Client: The target is the regulatory protein Spx from Alphaproteobacteria: MRIWGLKNCDTCRKAAKALEGAGRTLDYVDVRADGVSAADIARFFDTFGDALVNKRSTTWRGLSEDERAGDPVALLAQHPTLMKRPVIEADGQLTLGWDAKMQAKWLENGA

The starting nanobody, numbered sequentially along its chain, is: EVQLVESGGGLVQPGGSLRLSCAASGFTLSSSYAIGWVRRAPGKGEELVAYLYLDDGTTDYADSVKGRFTISADISKNTAYLQMNSLRVEDTAVYYCAKDDLSYPDPEDHWGQGTLVTVSS

Backbone model:
Amino acid sequence: MRIWGLKNCDTCRKAAKALEGAGRTLDYVDVRADGVSAADIARFFDTFGDALVNKRSTTWRGLSEDERAGDPVALLAQHPTLMKRPVIEADGQLTLGWDAKMQAKWLENGA
Amino acid sequence: EVQLVESGGGLVQPGGSLRLSCAASGFTLSSSYAIGWVRRAPGKGEELVAYLYLDDGTTDYADSVKGRFTISADISKNTAYLQMNSLRVEDTAVYYCAKDDLSYPDPEDHWGQGTLVTVSS
């Protein structure tokens, strides 16, 4: 199981702890410290679309209209905090976030 | 209540320097935050000019200010700073301090009210 997150993100830490408590072995990727390849960002964007982008961040609100209309894969590679987290991959599935629906998906089915 | 209060703006000649301050209140600057300086020139959109990650001190700058502006923070004073050197007329704008709480996966940013910088002869 692979998780893309940020080491200082409480939601990502809670997700990792819950998944390990459910018996999962995690490969944790810190999107700032470890980076995220353009190929992985493209895969995530193909699955989630605009939902992948945090449009309420300082970085997003500081962009021009031309920059916002540009290539989202390149933009997320340059500004890791624009990418919503956690992204979780296992069992041939890719998910975004750690709401009740995502918790049910990973914890109830994996128990 | 959570507040960011900018200060240090004013009138300065081209080539001059200013130091902006961003005083945080209602919360303590911590390693889970990033601080940004965003400017809005008259009749123009917003531009993120500087960004500072408080966990490791990593910074990022807009190309328009790179080499001239320096973002920093003093945790003991609960304050962030923007040192602006070699100022140009195009740097004239209202400057806002903003924070992102990176402990949340999709946080709404928080902005101050801004401080005006005017660069003119």
């Amino acid at each position: 199981m692979r998780i893309w997150g940020l080491k200082n993100c409480d939601t990502c830490r809670k997700a990792a702890k819950a998944l390990e408590g459910a018996g999962r072995t995690l490969d944790y990727v810190d999107v700032r410290a470890d980076g995220v390849s353009a190929a992985d960002i493209a895969r995530f964007f193909d699955t989630f679309g605009d939902a992948l982008v945090n449009k309420r961040s300082t970085t997003w609100r500081g962009l021009s209209e031309d920059e916002r209309a540009g290539d989202p894969v390149a933009l997320l590679a340059q500004h890791p905090t624009l990418m919503k987290r956690p992204v979780i991959e296992a069992d041939g599935q890719l998910t975004l976030g750690w709401d009740a629906k995502m918790q049910a998906k990973w914890l109830e089915n994996g128990a | 209540e959570v507040q960011l209060v900018e200060s240090g703006g004013g009138l300065v000649q081209p080539g001059g320097s200013l130091r902006l301050s961003c005083a945080a209140s209602g919360f303590t600057l911590s390693s889970s935050y990033a601080i940004g300086w965003v400017r809005r020139a008259p009749g123009k959109g917003e531009e993120l000019v500087a960004y500072l990650y408080l966990d490791d001190g990593t910074t990022d700058y807009a190309d328009s200010v790179k080499g001239r502006f320096t973002i920093s923070a003093d945790i003991s004073k609960n304050t962030a700073y923007l040192q602006m050197n070699s100022l140009r007329v195009e740097d004239t704008a209202v400057y806002y301090c903003a924070k992102d709480d990176l402990s949340y996966p999709d946080p709404e940013d928080h902005w101050g009210q801004g401080t005006l910088v005017t660069v003119s002869s």

Consultant: All the structures and binding outcomes here are predicted, not measured.

Client: What does lysine in place of Leu102 do? This leucine, in the binder's CDR3 loop, rests against target Leu6 and Thr81, and its backbone hydrogen-bonds to target Arg85.

Consultant: Predicted affinity falls, so the starting design remains our template. The mutant has no reliable binding pose, but a charged side chain probably suits this nonpolar contact poorly.

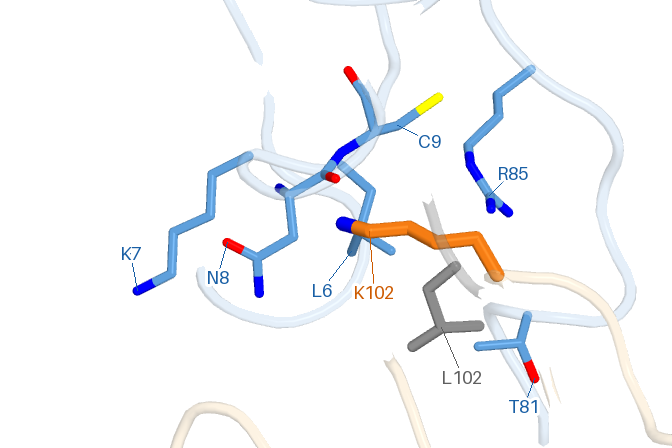
Lysine (orange) in place of Leu102 (gray), overlaid on the template's pose, with target residues including Leu6, Thr81 and Arg85 in blue. Here and below, any dashes link polar atoms that lie close in one sampled model; the text counts only contacts that most of the models share.

Client: And glutamate in place of Asp100, with valine in place of Ser103, both in CDR3? The aspartate hydrogen-bonds to target Thr58's side chain and backbone; the serine touches target Asp10 and pairs backbones with it.

Consultant: Together they are predicted to destabilize the complex. No dependable pose emerges. Glutamate may be too long for those hydrogen bonds, though either change could be responsible.

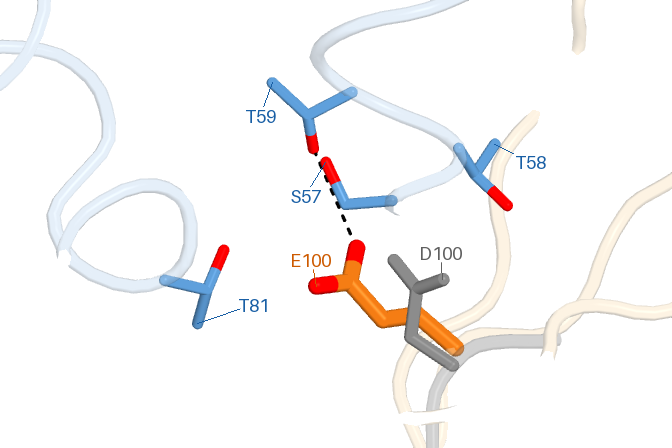
Glutamate in place of Asp100, near target Ser57, Thr58 and Thr59.

Client: What about glutamine in place of Asp56, a CDR2 residue salt-bridged to target Arg32?

Consultant: This mutant is predicted to bind more tightly and becomes the template. Gln56 makes no lasting contact, while binder Pro105 gains one with target Cys9. The bridge may be dispensable because binder Asp55 also pairs with that arginine.

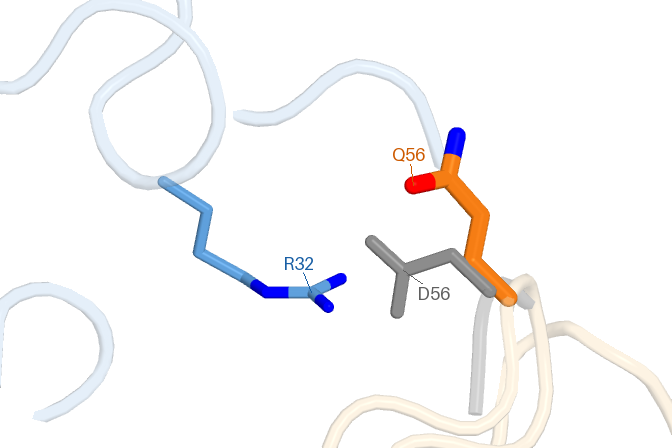
Glutamine in place of Asp56, with target Arg32.

Client: How does serine in place of Asp100 fare? The aspartate lies against target Ser57 and Thr58, hydrogen-bonding to the latter.

Consultant: The predicted effect is negative. The pose is uncertain; serine may be too short to maintain those bonds.

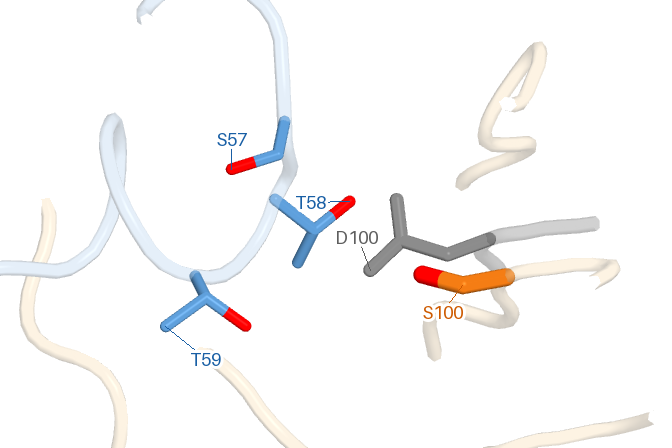
Serine in place of Asp100, beside target Ser57 and Thr58.

Client: Take tryptophan in place of Leu102, which contacts target Leu6, Thr81 and Arg85, plus leucine in place of CDR3's Pro107, whose backbone bonds to target Asn54.

Consultant: Predicted affinity falls sharply, with no convincing pose. Tryptophan could crowd the site, and losing proline could loosen the loop, but their effects cannot be separated.

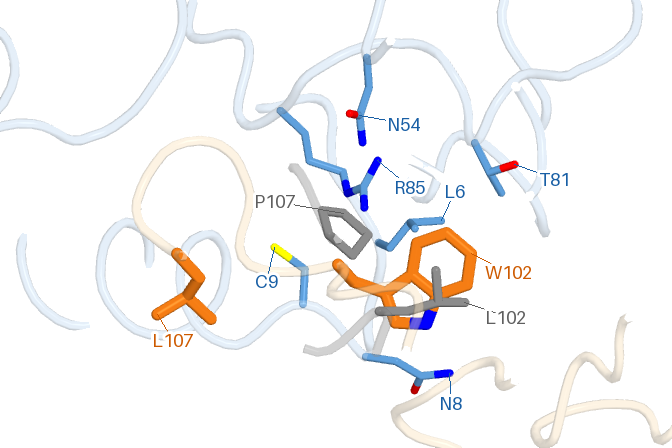
Tryptophan in place of Leu102 and leucine in place of Pro107, with target Leu6, Asn54, Thr81 and Arg85.

Client: What of glutamine in place of that same Leu102, with tyrosine in place of Ser103, the backbone partner of target Asp10?

Consultant: The mutant is predicted to bind far more weakly. Its placement is unresolved. Polarity at 102, bulk at 103, or both may disturb the loop's fit.

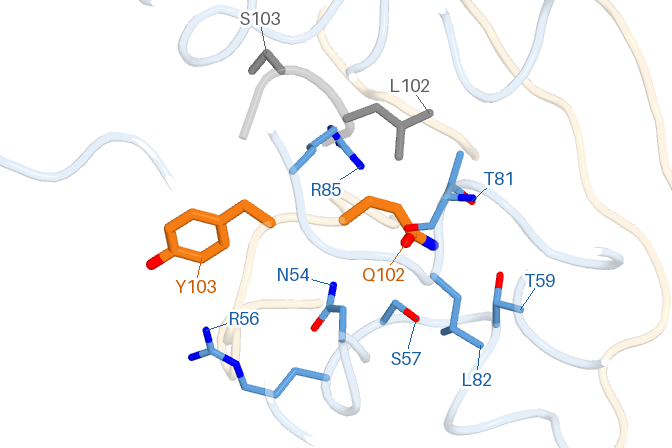
Glutamine in place of Leu102 and tyrosine in place of Ser103, overlaid on the template's pose, with target Asn54, Thr81 and Arg85.

Client: And arginine in place of Leu102 alone, beside target Leu6 and Thr81?

Consultant: That is predicted to destabilize the complex greatly, and no trustworthy pose remains. Taken together, the mutants suggest this spot prefers a moderately sized nonpolar side chain.

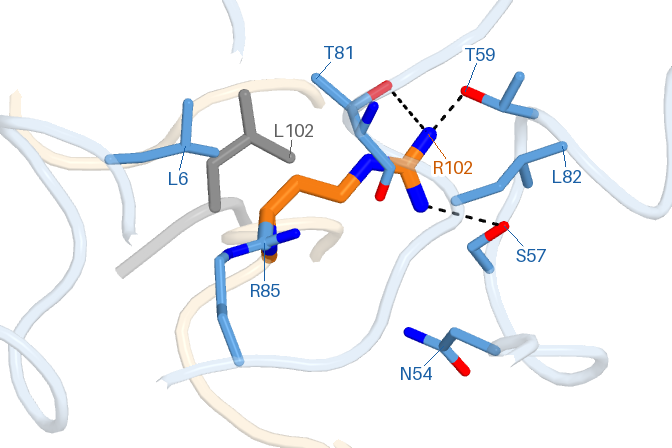
Arginine in place of Leu102, with target Leu6, Thr81 and Arg85.

Client: What happens with histidine in place of Ser103, whose backbone bonds to target Asp10?

Consultant: The predicted effect is strongly negative. The new contacts are unclear, but close backbone pairing may leave little room for a ring.

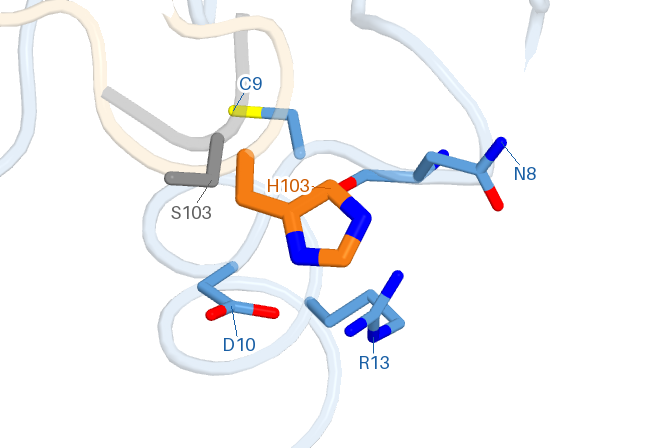
Histidine in place of Ser103, near target Cys9, Asp10 and Arg13.

Client: Consider histidine in place of Tyr53 and isoleucine in place of Glu108. The CDR2 tyrosine touches target Arg32 and Thr81; the CDR3 glutamate forms a salt bridge with target Arg56.

Consultant: Predicted affinity drops steeply, and the binder cannot be placed reliably. The smaller ring, the lost charge pair, or both could account for it.

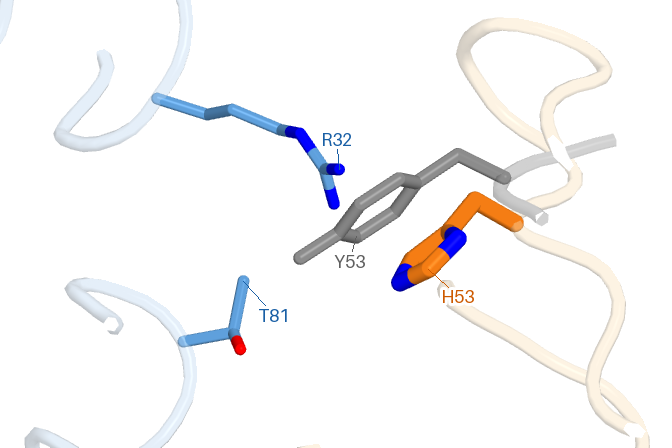
Histidine in place of Tyr53, with target Arg32 and Thr81.

Client: How about tyrosine in place of Asp55? This CDR2 aspartate hydrogen-bonds to target Asn8 and pairs with target Arg32.

Consultant: Weaker binding is predicted, without a clear pose. With binder Asp56 already gone, this probably removes the arginine's remaining acidic partner.

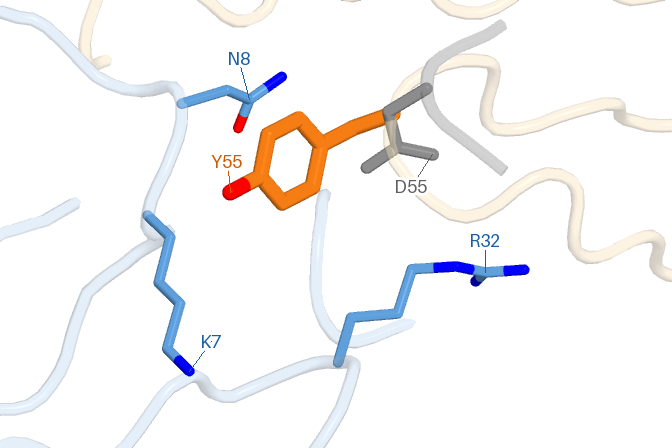
Tyrosine in place of Asp55, near target Lys7, Asn8 and Arg32.

Client: And alanine in place of Asp109 in CDR3? The aspartate pairs backbones with target Arg56, touches target Ser57 and Thr58, and forms a salt bridge with target Arg61.

Consultant: The change is predicted to stabilize the complex and joins the template. Alanine keeps those contacts except with Arg61, which now pairs with Glu46 of the binder's framework. That exchange may make the charge at 109 unnecessary.

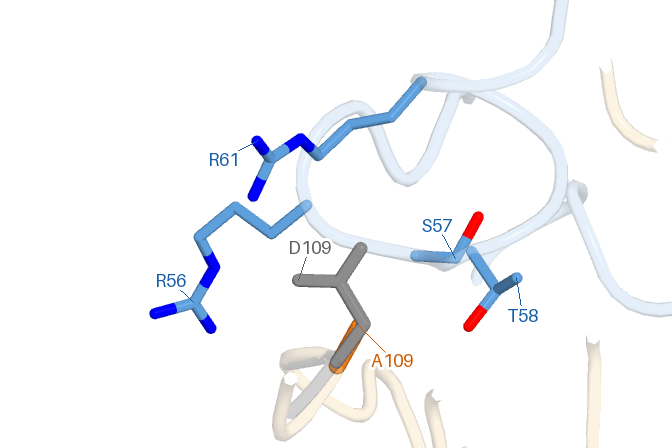
Alanine in place of Asp109, with target Arg56, Ser57, Thr58 and Arg61.

Client: What about arginine in place of Ser30, with phenylalanine in place of Tyr51? The CDR1 serine has no persistent target contact; the CDR2 tyrosine sits against target Thr58.

Consultant: Predicted affinity rises, and both changes carry forward. Arg30 finds no regular partner, and Phe51 still meets target Thr58. The tyrosine hydroxyl seems dispensable, but the contacts do not explain the gain or show which change supplies it.

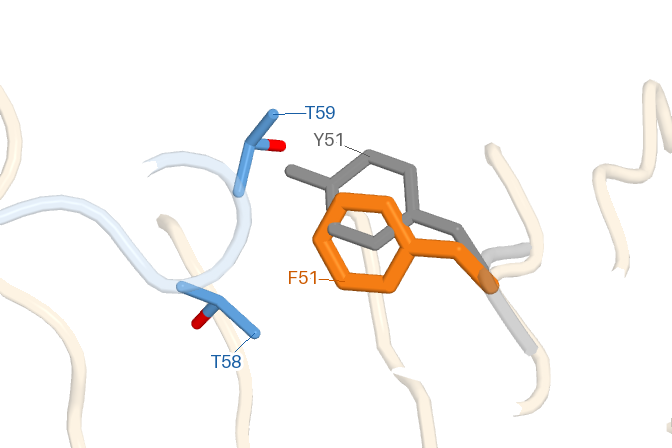
Phenylalanine in place of Tyr51, near target Thr58 and Thr59.

Client: What does tyrosine in place of Ser32 do, where CDR1 touches target Asn8?

Consultant: Predicted affinity is about the same, so the template keeps serine. Tyrosine touches the same asparagine, its ring apparently adding little.

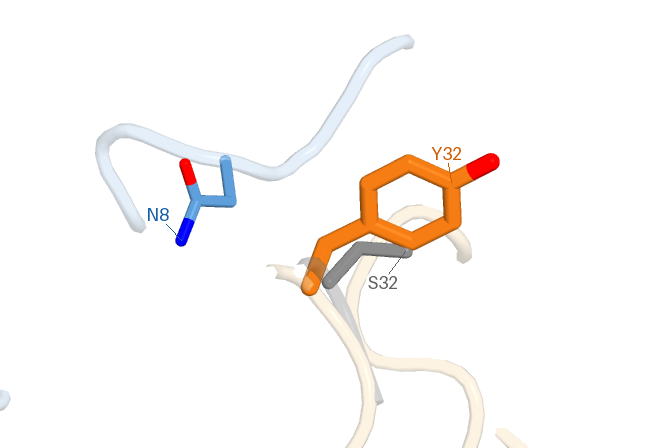
Tyrosine in place of Ser32, beside target Asn8.

Client: And valine in place of Pro105, which lies against target Thr11 and Arg85 from CDR3?

Consultant: This mutant is predicted to bind much more weakly. Valine touches the same residues, so the contacts offer no explanation. Proline's ring may hold the loop in a favorable shape.

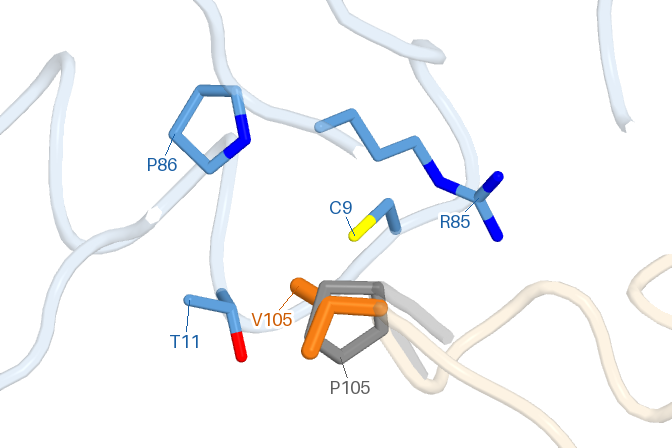
Valine in place of Pro105, with target Cys9, Thr11 and Arg85.

Client: How does threonine in place of Ala98 fare? This CDR3 alanine contacts target Thr58.

Consultant: The predicted effect is roughly neutral, and alanine stays. Threonine keeps the contact and adds a hydrogen bond to Thr58, which perhaps only repays the cost of taking its hydroxyl out of water.

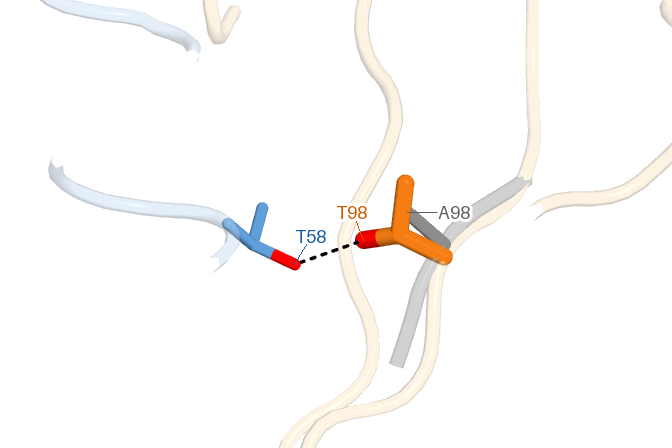
Threonine in place of Ala98, beside target Thr58.

Client: What of aspartate in place of Tyr104, a CDR3 residue whose backbone bonds to target Arg85?

Consultant: Tighter binding is predicted, making this the template. The backbone bond persists, while binder Asp106 gains a hydrogen bond to target Asn54 and a salt bridge with target Lys84. The benefit may be indirect, through how the loop settles against this basic surface.

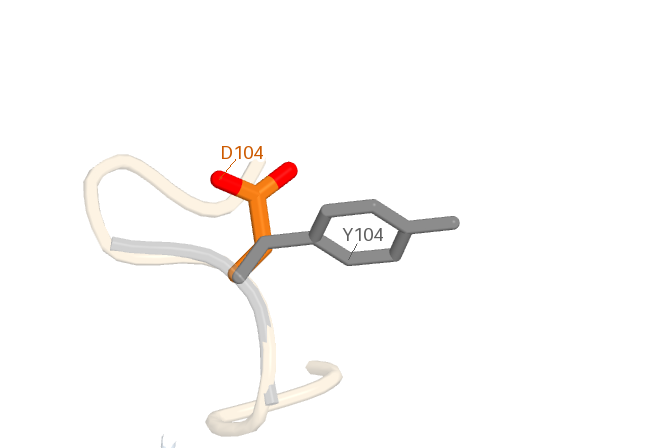
Aspartate in place of Tyr104, with no target residue near enough to draw.

Client: On this template, what about serine in place of Asp100, which still touches target Ser57 and hydrogen-bonds to target Thr58?

Consultant: It is predicted to destabilize the complex severely, leaving no credible pose. Aspartate's reach and charge probably both matter, consistent with the earlier serine and glutamate mutants.

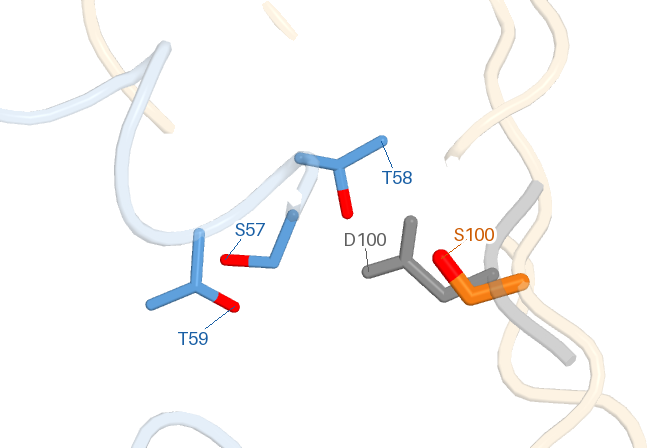
Serine in place of Asp100, with target Ser57, Thr58 and Thr59.

Client: Which design comes out best overall?

Consultant: The one carrying Arg30, Phe51, Gln56, Asp104 and Ala109. It has a confidently modelled interface and is predicted to bind far more tightly than the start: EVQLVESGGGLVQPGGSLRLSCAASGFTLRSSYAIGWVRRAPGKGEELVAFLYLDQGTTDYADSVKGRFTISADISKNTAYLQMNSLRVEDTAVYYCAKDDLSDPDPEAHWGQGTLVTVSS

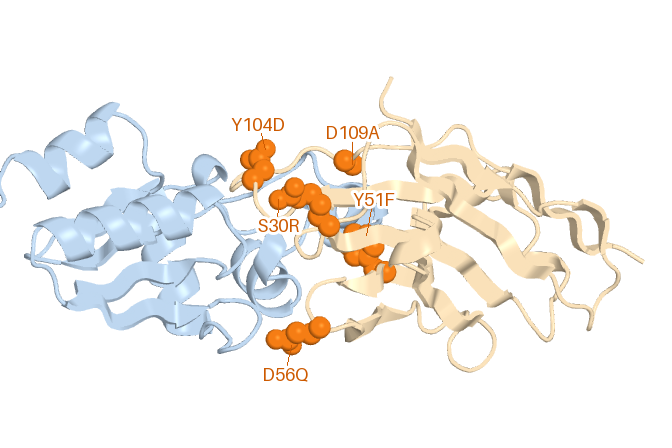
The final complex, with the target pale blue, the binder pale orange and the changed side chains as orange spheres.

Client: So what does Spx want from a binder?

Consultant: The predictions favor an interface carried mainly by CDR3: aspartate at 100 bonding to target Thr58, leucine at 102 against target Leu6 and Thr81, a small serine at 103 beside target Asp10, and proline at 105 against target Thr11 and Arg85.

They also favor well-placed acids facing the target's basic residues, with binder Asp55 at target Arg32 the clearest case. Binder Glu46, Asp106 and Glu108 form salt bridges too, and Tyr53 lies against that arginine, though none is tested alone. Not every bridge helps: the models prefer glutamine at 56 and alanine at 109, while aspartate is preferred at 104 without a bridge of its own.

The predictions argue against positive charge at 102, a ring at 103, shortening Asp100, or giving up Asp55 or Pro105.